User: The target is an SMI1/KNR4 family protein from Flavobacteriaceae.

Target sequence: MEYKFKKYDINSSNISDKNKEFEYSIDYDSLNKNEKPLYHFGSRLWTPQKIQELIDESIALEGTEELEYQVEGGHLGIIVTKTDGVAFFDLTNREKEEEDFIWAFDKFIEFLQDFKKFVQENY

Starting minibinder sequence: SALVSFGFFFLMIKRRMRRASRAQLEALLAEAYAEVIRRDGGPDGLDPEDRRRFDELVAALNERLQ

Folding the sequences together gives this model.
Amino acid sequence: MEYKFKKYDINSSNISDKNKEFEYSIDYDSLNKNEKPLYHFGSRLWTPQKIQELIDESIALEGTEELEYQVEGGHLGIIVTKTDGVAFFDLTNREKEEEDFIWAFDKFIEFLQDFKKFVQENY
Amino acid sequence: SALVSFGFFFLMIKRRMRRASRAQLEALLAEAYAEVIRRDGGPDGLDPEDRRRFDELVAALNERLQ
Repeated sequence: MEYKFKKYDINSSNISDKNKEFEYSIDYDSLNKNEKPLYHFGSRLWTPQKIQELIDESIALEGTEELEYQVEGGHLGIIVTKTDGVAFFDLTNREKEEEDFIWAFDKFIEFLQDFKKFVQENY
Repeated sequence: SALVSFGFFFLMIKRRMRRASRAQLEALLAEAYAEVIRRDGGPDGLDPEDRRRFDELVAALNERLQ
């Protein structure tokens, strides 16, 4: 795998209670330069079930269908296709219309399967 | 189902404009208004940043439809 997953402790203010909050994401330093926007994929809301739902919706696409996906409140737009690959958009750059990078569909599915495993093991 | 932000929605419309026929451009303009009406009751319900993006998109669509 060319990237590393990371669990971030959002509550860094020395609160040692049951109120710990974690974000599941990708290690920024592990990302290639053109893929840095993938850092915006991180969320507190990821669960193994949510990841599986995205996998299932992506696999269910037929023909030239597209699945538009964005982590709630996030800055990463994703357009999933089986025929034209998976396009990633850094939404903090409002002037840019072109995707920041494209993955093959199978690479995206493998990424999600690996991310699900990471979240399951660190949940 | 999760909703994409207006920013991403408007971006997707802008990308579809590139290869759109006139009939498709009219449909995209209608779709943009319909979604804004559905989510926020119309353009006046948009926050300032989304309103700016919407106005730019509508202007671009209308320019293509001239």

Model: Every structure and binding outcome here is a computed prediction, with no measurement behind it.

User: The first variant is p.Phe8Asp. In the binder's first helix, Phe8 lies against target Gln70, Gly77, Ile78, Ile79, Phe89 and Leu91. What happens?

Model: The change is expected to hurt badly, and no reliable binding mode emerges. A small, charged carboxylate is probably a poor substitute for a ring covering this largely nonpolar patch.

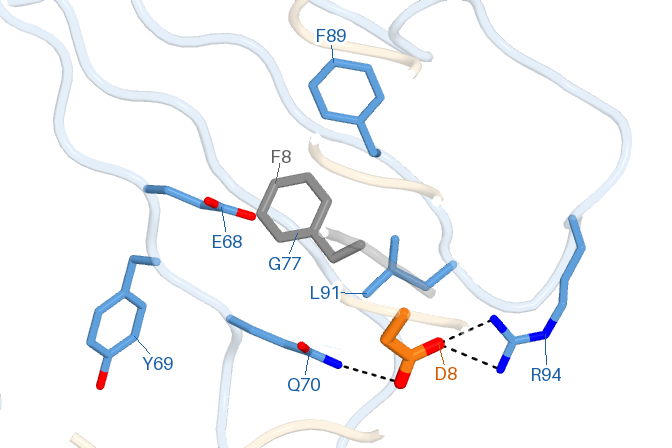
The p.Phe8Asp change near target Gln70, Gly77, Phe89 and Leu91, with the old side chain gray, the new one orange and target residues blue. In every panel, a dashed line is a polar contact in that particular model; the text follows the consensus of the predictions, so the two can differ.

User: What about p.Leu11Tyr with p.Glu49Tyr? Leu11 touches target Phe89 and Glu97, while Glu49, in the binder's third helix, forms a salt bridge with target Arg94.

Model: This pair is far inferior by the score, and its placement is uncertain. Crowding at position 11 or the missing charge pair could be responsible.

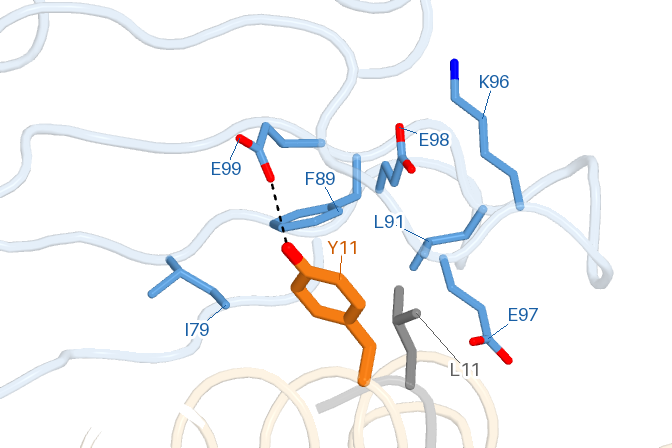
The p.Leu11Tyr change near target Phe89, Leu91 and Glu97.

User: Next come p.Phe8Leu, p.Met12Asn, p.Arg15Lys and p.Arg18Tyr. Phe8 covers the nonpolar patch and Met12 touches target Glu68. Arg15 contacts target Phe89, Glu99 and the Glu97 backbone, and Arg18 pairs with Glu97.

Model: Together they are expected to hurt severely. The model cannot dock the variant convincingly, and with so much of the first helix altered, no single change can be blamed.

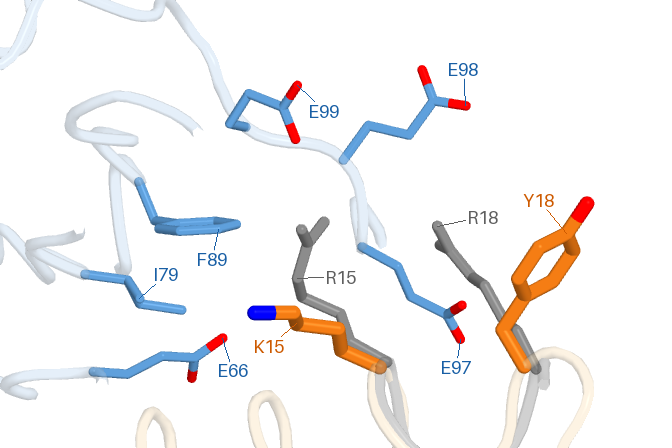
The p.Arg15Lys and p.Arg18Tyr changes near target Phe89, Glu97 and Glu99, with the variant laid onto the earlier design's pose.

User: How does p.Glu49Val fare, at the residue paired with target Arg94?

Model: It is about level by the score, so the starting design remains the current lead. Val49 rests against Arg94, which now pairs with binder Asp47 and Asp50, while binder Arg52 pairs with target Glu95. Binder Lys14, Arg15 and Arg18 lose contacts with target Glu97, so gains and losses may cancel.

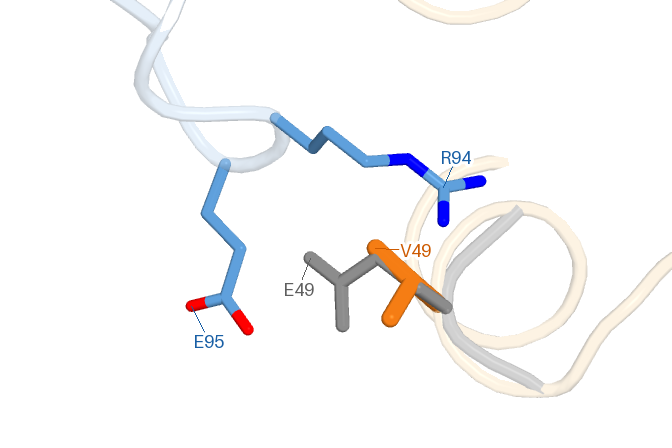
The p.Glu49Val change near target Arg94 and Glu95, with the old binder laid onto the new pose.

User: Consider p.Val4Tyr, p.Met12Lys, p.Arg16His and p.Arg18Asn. Val4, in the binder's opening loop, grazes target Glu68 and Gln70. Met12 touches Glu68, and the arginines pair with target Glu68 and Glu97, respectively.

Model: By the score this is much inferior, with no dependable docking. Removing both arginines may weaken attraction to the acidic surface, though the other changes could also matter.

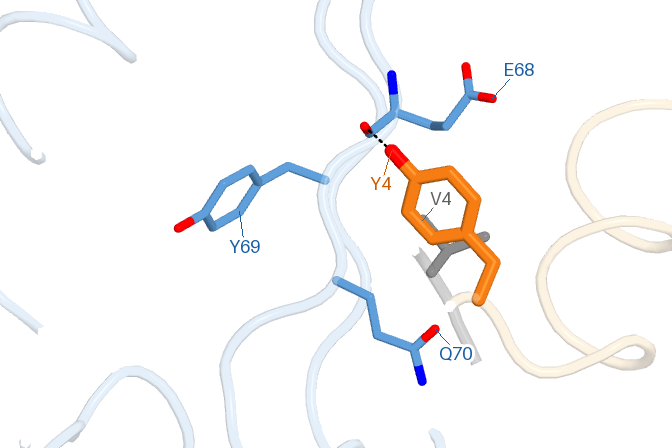
The p.Val4Tyr change near target Glu68, Tyr69 and Gln70.

User: And p.Ser5Leu, p.Phe8Leu, p.Arg16Lys and p.Arg18Ala? Loop residue Ser5 hydrogen-bonds to target Gln70, Phe8 covers the patch, and the arginines form their salt bridges.

Model: A large loss is expected, and the binder's position is unresolved. Leucine offers neither serine's hydroxyl nor phenylalanine's flat face, and either absence might contribute.

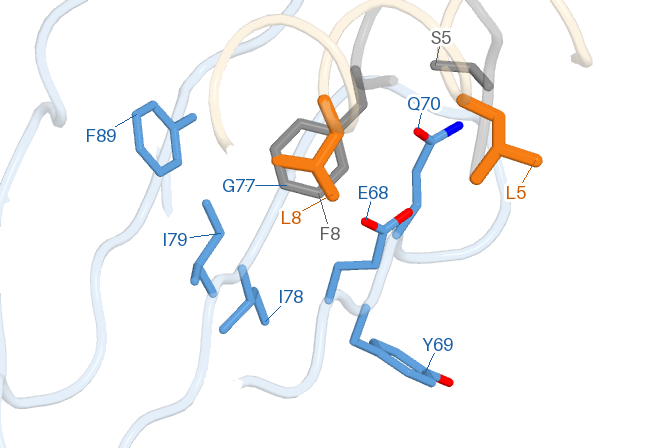
The p.Phe8Leu and p.Ser5Leu changes near target Gln70, Gly77, Ile79 and Phe89.

User: Another variant combines p.Ser5Leu, p.Leu11Arg, p.Met12Arg and p.Arg52Glu. Ser5 bonds to target Gln70, Leu11 touches target Phe89 and Glu97, and Met12 touches target Glu68. Arg52, in the third helix, sits near the similarly charged target Arg94.

Model: These are expected to hurt greatly, and no trustworthy complex forms. Any relief of repulsion at position 52 may be outweighed by placing charges at nonpolar positions 11 and 12.

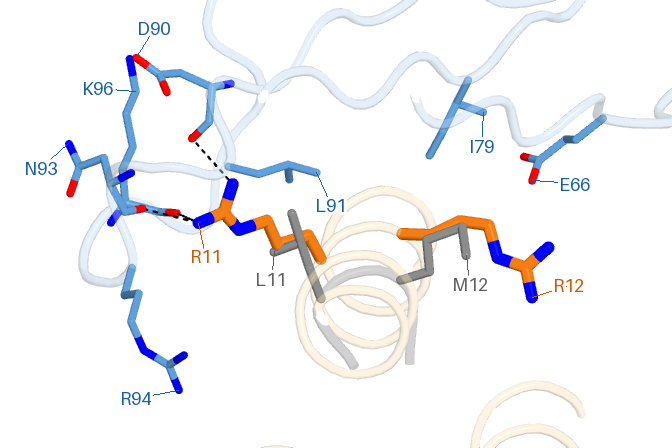
The p.Leu11Arg and p.Met12Arg changes near target Glu66, Ile79, Leu91 and Arg94.

User: What of p.Leu11Arg, p.Arg16Lys, p.Arg18Glu and p.Ala60Glu? Leu11 meets target Phe89 and Glu97, the arginines pair with target Glu68 and Glu97, and third-helix Ala60 has no lasting contact.

Model: The variant is markedly inferior by the score and lacks a credible pose. Glu18 could repel its former partner, and Arg11 may fit poorly beside the target's phenylalanine.

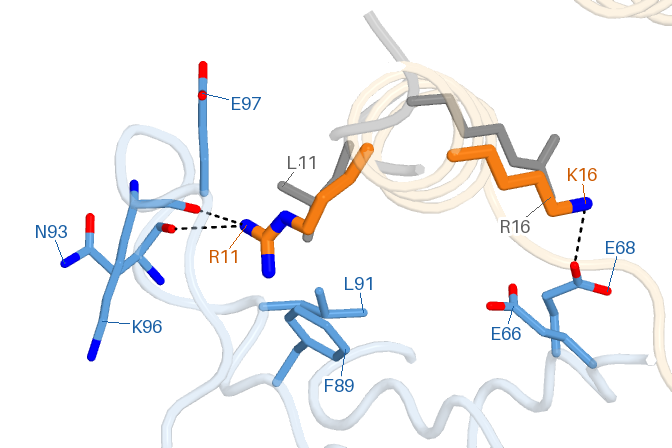
The p.Leu11Arg and p.Arg16Lys changes near target Glu68, Phe89 and Glu97.

User: Now take p.Phe8Met and p.Arg15Tyr. Phe8 sits on the patch, and Arg15 reaches target Phe89, Glu97 and Glu99.

Model: They are expected to hurt, though less drastically. Docking is again uncertain. Flexible methionine may replace the ring imperfectly, but its effect cannot be separated from the tyrosine's.

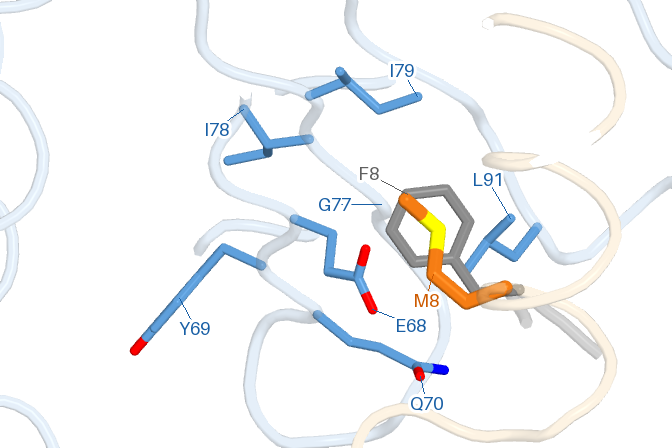
The p.Phe8Met change near target Gln70, Gly77, Ile79 and Leu91.

User: How about p.Phe8Asn with p.Leu11Ile? Both original residues touch target Phe89, Phe8 as part of its broader patch.

Model: The score puts this far below the current lead, with no settled pose. Small, polar asparagine probably leaves the patch poorly covered, while isoleucine's share is unknown.

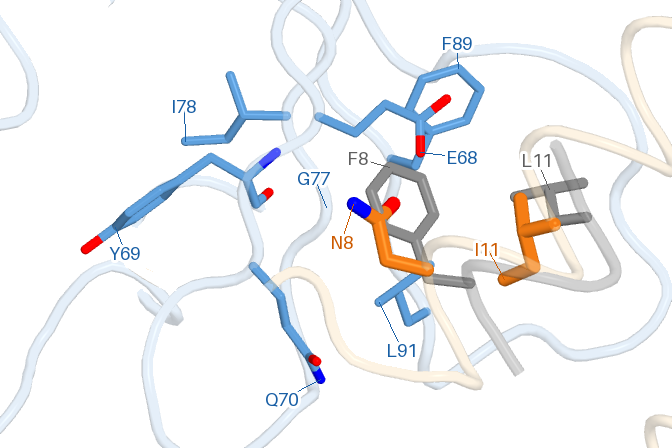
The p.Phe8Asn and p.Leu11Ile changes near target Gln70, Gly77, Phe89 and Leu91.

User: What does p.Phe8Tyr do alone, at the ring lying over target Gly77 and its neighbors?

Model: It is expected to hurt heavily, leaving no convincing arrangement. Tyrosine adds only a hydroxyl, which suggests the site has little room or tolerance for a polar ring tip.

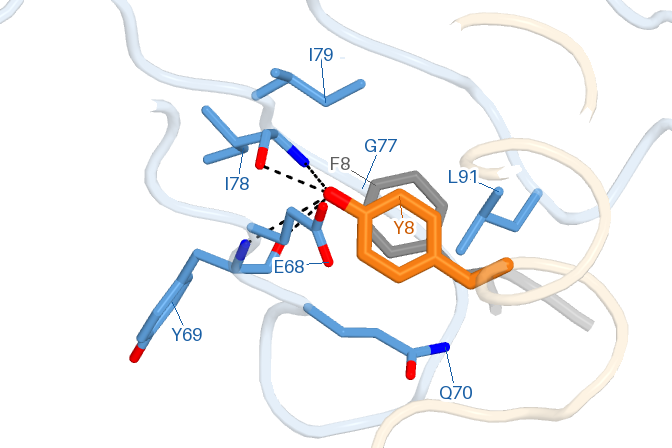
The p.Phe8Tyr change near target Gln70, Gly77, Ile78 and Leu91.

User: Next are p.Met12Arg, p.Lys14Ala, p.Arg15Lys and p.Arg18Lys. Met12 touches target Glu68, and the other three all contact target Glu97, with Arg15 also reaching Phe89 and Glu99.

Model: This set is inferior by the score, and its docking is doubtful. Keeping positive charges at 15 and 18 is apparently insufficient, although the cause remains unclear.

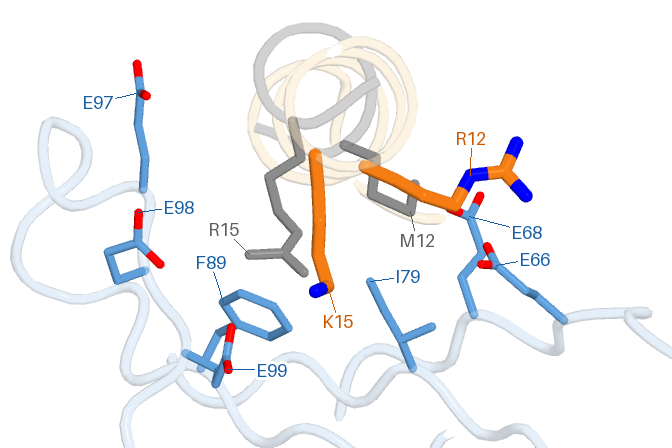
The p.Arg15Lys and p.Met12Arg changes near target Glu68, Ile79, Glu97 and Glu99.

User: And p.Met12Ile, where the methionine leans on target Glu68?

Model: This change is expected to help, and the variant becomes the current lead. Ile12 touches the same residue, so the contacts do not explain the gain. A more rigid nonpolar side chain may simply settle there more easily.

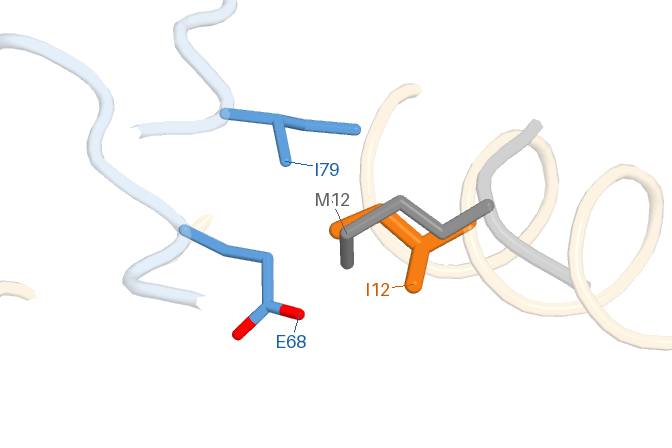
The p.Met12Ile change near target Glu68 and Ile79.

User: On that background come p.Gly7Gln, p.Phe10Tyr, p.Lys14Leu and p.Glu56His. Lys14 lies against target Glu97 and forms a salt bridge with it. Gly7 and Phe10 in the first helix, and Glu56 in the third, have no persistent contacts.

Model: The combination is superior by the score, and all four changes enter the current lead. Gln7 hydrogen-bonds to target Arg94 and the backbones of Leu91 and Asn93. Tyr10 hydrogen-bonds to target Glu97, which Leu14 rests against and His56 brushes.

Elsewhere, binder Ile12 reaches target Ile79, Arg16 gains target Glu66, and Arg18 replaces Arg15 as the partner of target Glu99. Binder Val4 and Arg53 lose some packing. The new hydrogen bonds to the target's loop plausibly help, but no change is isolated.

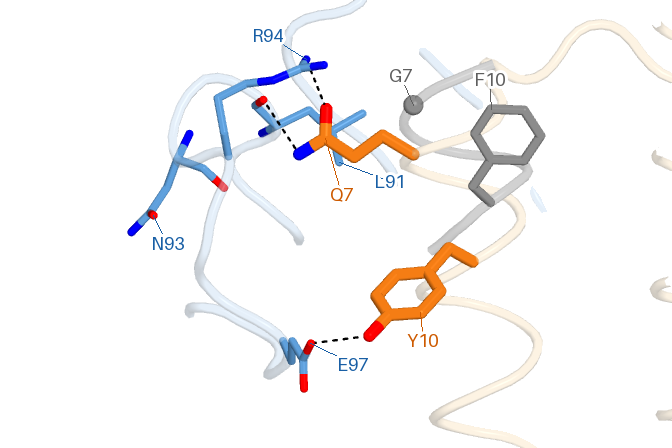
The p.Gly7Gln and p.Phe10Tyr changes near target Leu91, Asn93, Arg94 and Glu97.

User: What about p.Arg15Tyr with p.Gly42Ser? Arg15 now only skims the target around Ile79, Phe89 and Glu99, and Gly42, in a binder loop, makes no stable contact.

Model: The pair is expected to help, and both changes are carried forward. Tyr15 packs against target Ile79, while Ser42 stays off the interface. A ring replacing a loosely engaged arginine is the likelier reason, though unproven. The earlier loss with Tyr15 involved Met8 and a different background.

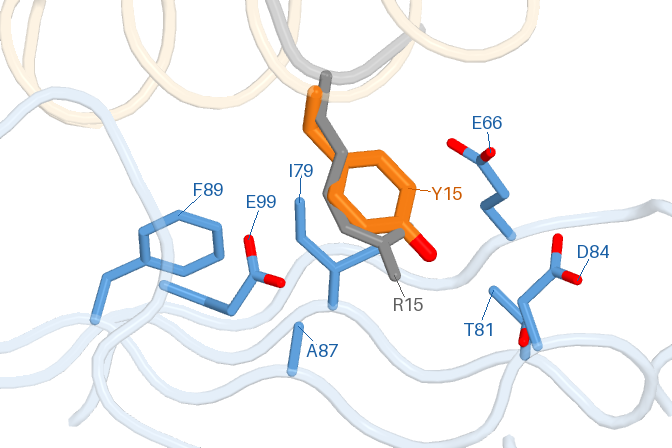
The p.Arg15Tyr change near target Ile79, Thr81, Ala87 and Phe89.

User: Then come p.Arg19Thr and p.Ile37Glu. Arg19, in the first helix, pairs with target Asp84, while Ile37, in the second, has no regular target contact.

Model: Little difference is expected, and neither change is kept. Neither new residue engages the target, so the Asp84 salt bridge seems dispensable.

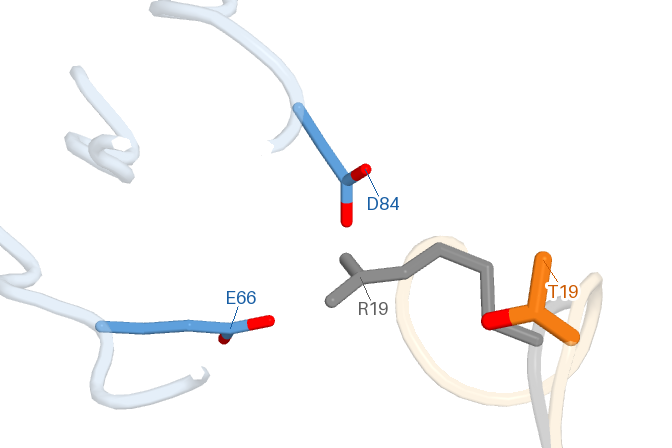
The p.Arg19Thr change near target Glu66 and Asp84.

User: And p.Ile37Glu by itself, at that noncontacting position?

Model: It is comparable by the score, and the current lead stands. Glu37 also makes no steady contact, which suggests it was not masking a sizable effect of Thr19.

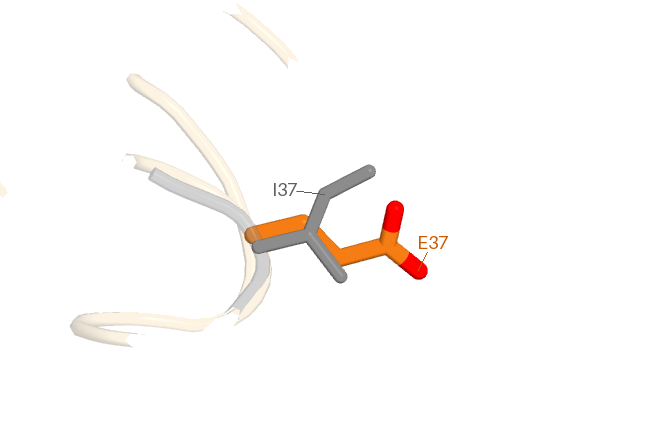
The p.Ile37Glu change, with no target residue close enough to draw.

User: Consider p.Phe8Trp, p.Tyr10Lys, p.Leu11Glu and p.Leu14Arg. Phe8 covers its patch, now including target Glu68. The other three touch target Glu97, Tyr10 through a hydrogen bond, and Leu11 also meets target Phe89.

Model: The result is far inferior by the score. Trp8 still covers the patch, Glu11 pairs with target Arg94, and Arg14 pairs with Glu97. However, Lys10 loses contact, binder Ser5 loses its bonds to target Gln70, and Ile12 leaves target Ile79. The larger ring may displace the helix, and the new salt bridges apparently cannot compensate.

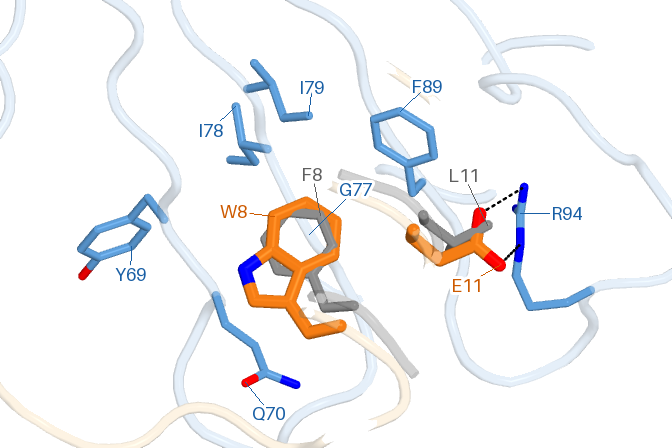
The p.Phe8Trp and p.Leu11Glu changes near target Gln70, Ile79, Phe89 and Arg94.

User: What happens with p.Phe8His, on that same patch from target Glu68 to Leu91?

Model: It is expected to hurt substantially. His8 keeps target Gln70, Gly77 and Leu91 and hydrogen-bonds to the Ile78 backbone, while binder Val4 gains contact with Gln70. Packing against target Glu68, Ile79 and Phe89 disappears, so the smaller, more polar ring probably covers too little.

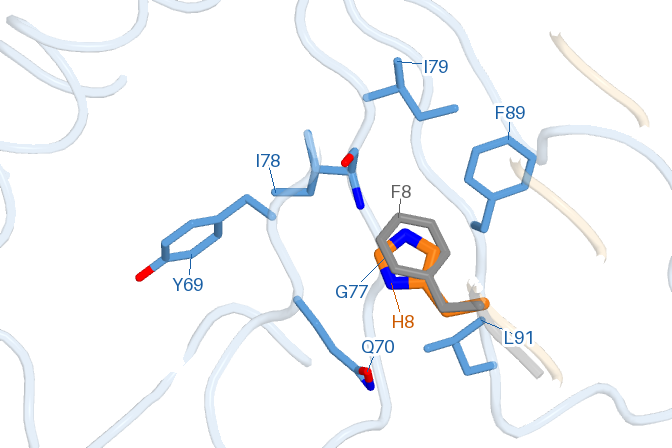
The p.Phe8His change near target Gln70, Gly77, Ile78, Ile79 and Phe89.

User: Which design is best overall?

Model: The current lead is far superior to the start by the score and has a confidently predicted interface. It carries p.Gly7Gln, p.Phe10Tyr, p.Met12Ile, p.Lys14Leu, p.Arg15Tyr, p.Gly42Ser and p.Glu56His.

Final sequence: SALVSFQFFYLIILYRMRRASRAQLEALLAEAYAEVIRRDGSPDGLDPEDRRRFDHLVAALNERLQ

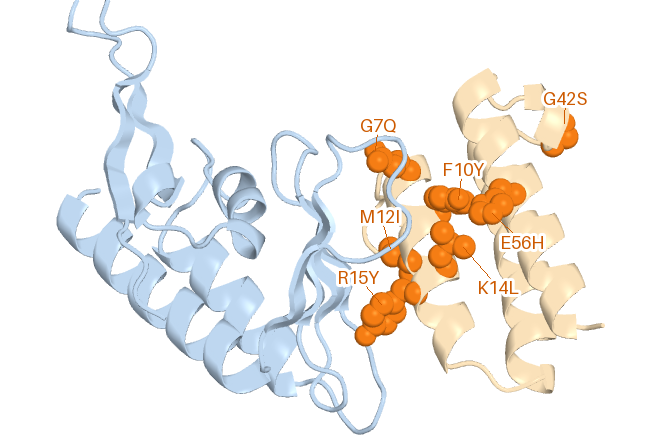
The final complex, with the target pale blue, the binder pale orange and side chains that differ from the start as orange spheres.

User: What does this target want from a binder?

Model: The predictions favor a helix that places Phe8 over target Gly77, Ile78, Ile79, Phe89 and Leu91. Even tyrosine or histidine there is expected to hurt badly. Beside it, they favor nonpolar Leu11 and Ile12 and an aromatic Tyr15, against target Phe89 and Ile79.

Around this core, the favored design uses hydrogen-bonding side chains: Ser5 for target Gln70, Gln7 for the target's Leu91 to Arg94 loop, and Tyr10 and His56 for target Glu97, with Leu14 packed alongside. Binder Arg16 and Arg18 meet target Glu66, Glu68 and Glu99. Support for these positions comes only from combined changes and modelled contacts, while the salt bridges from binder Arg19 and Glu49 appear replaceable.

The predictions argue against replacing Phe8 and, less conclusively, against charges at binder positions 11 and 12 or trading nonpolar packing for extra salt bridges.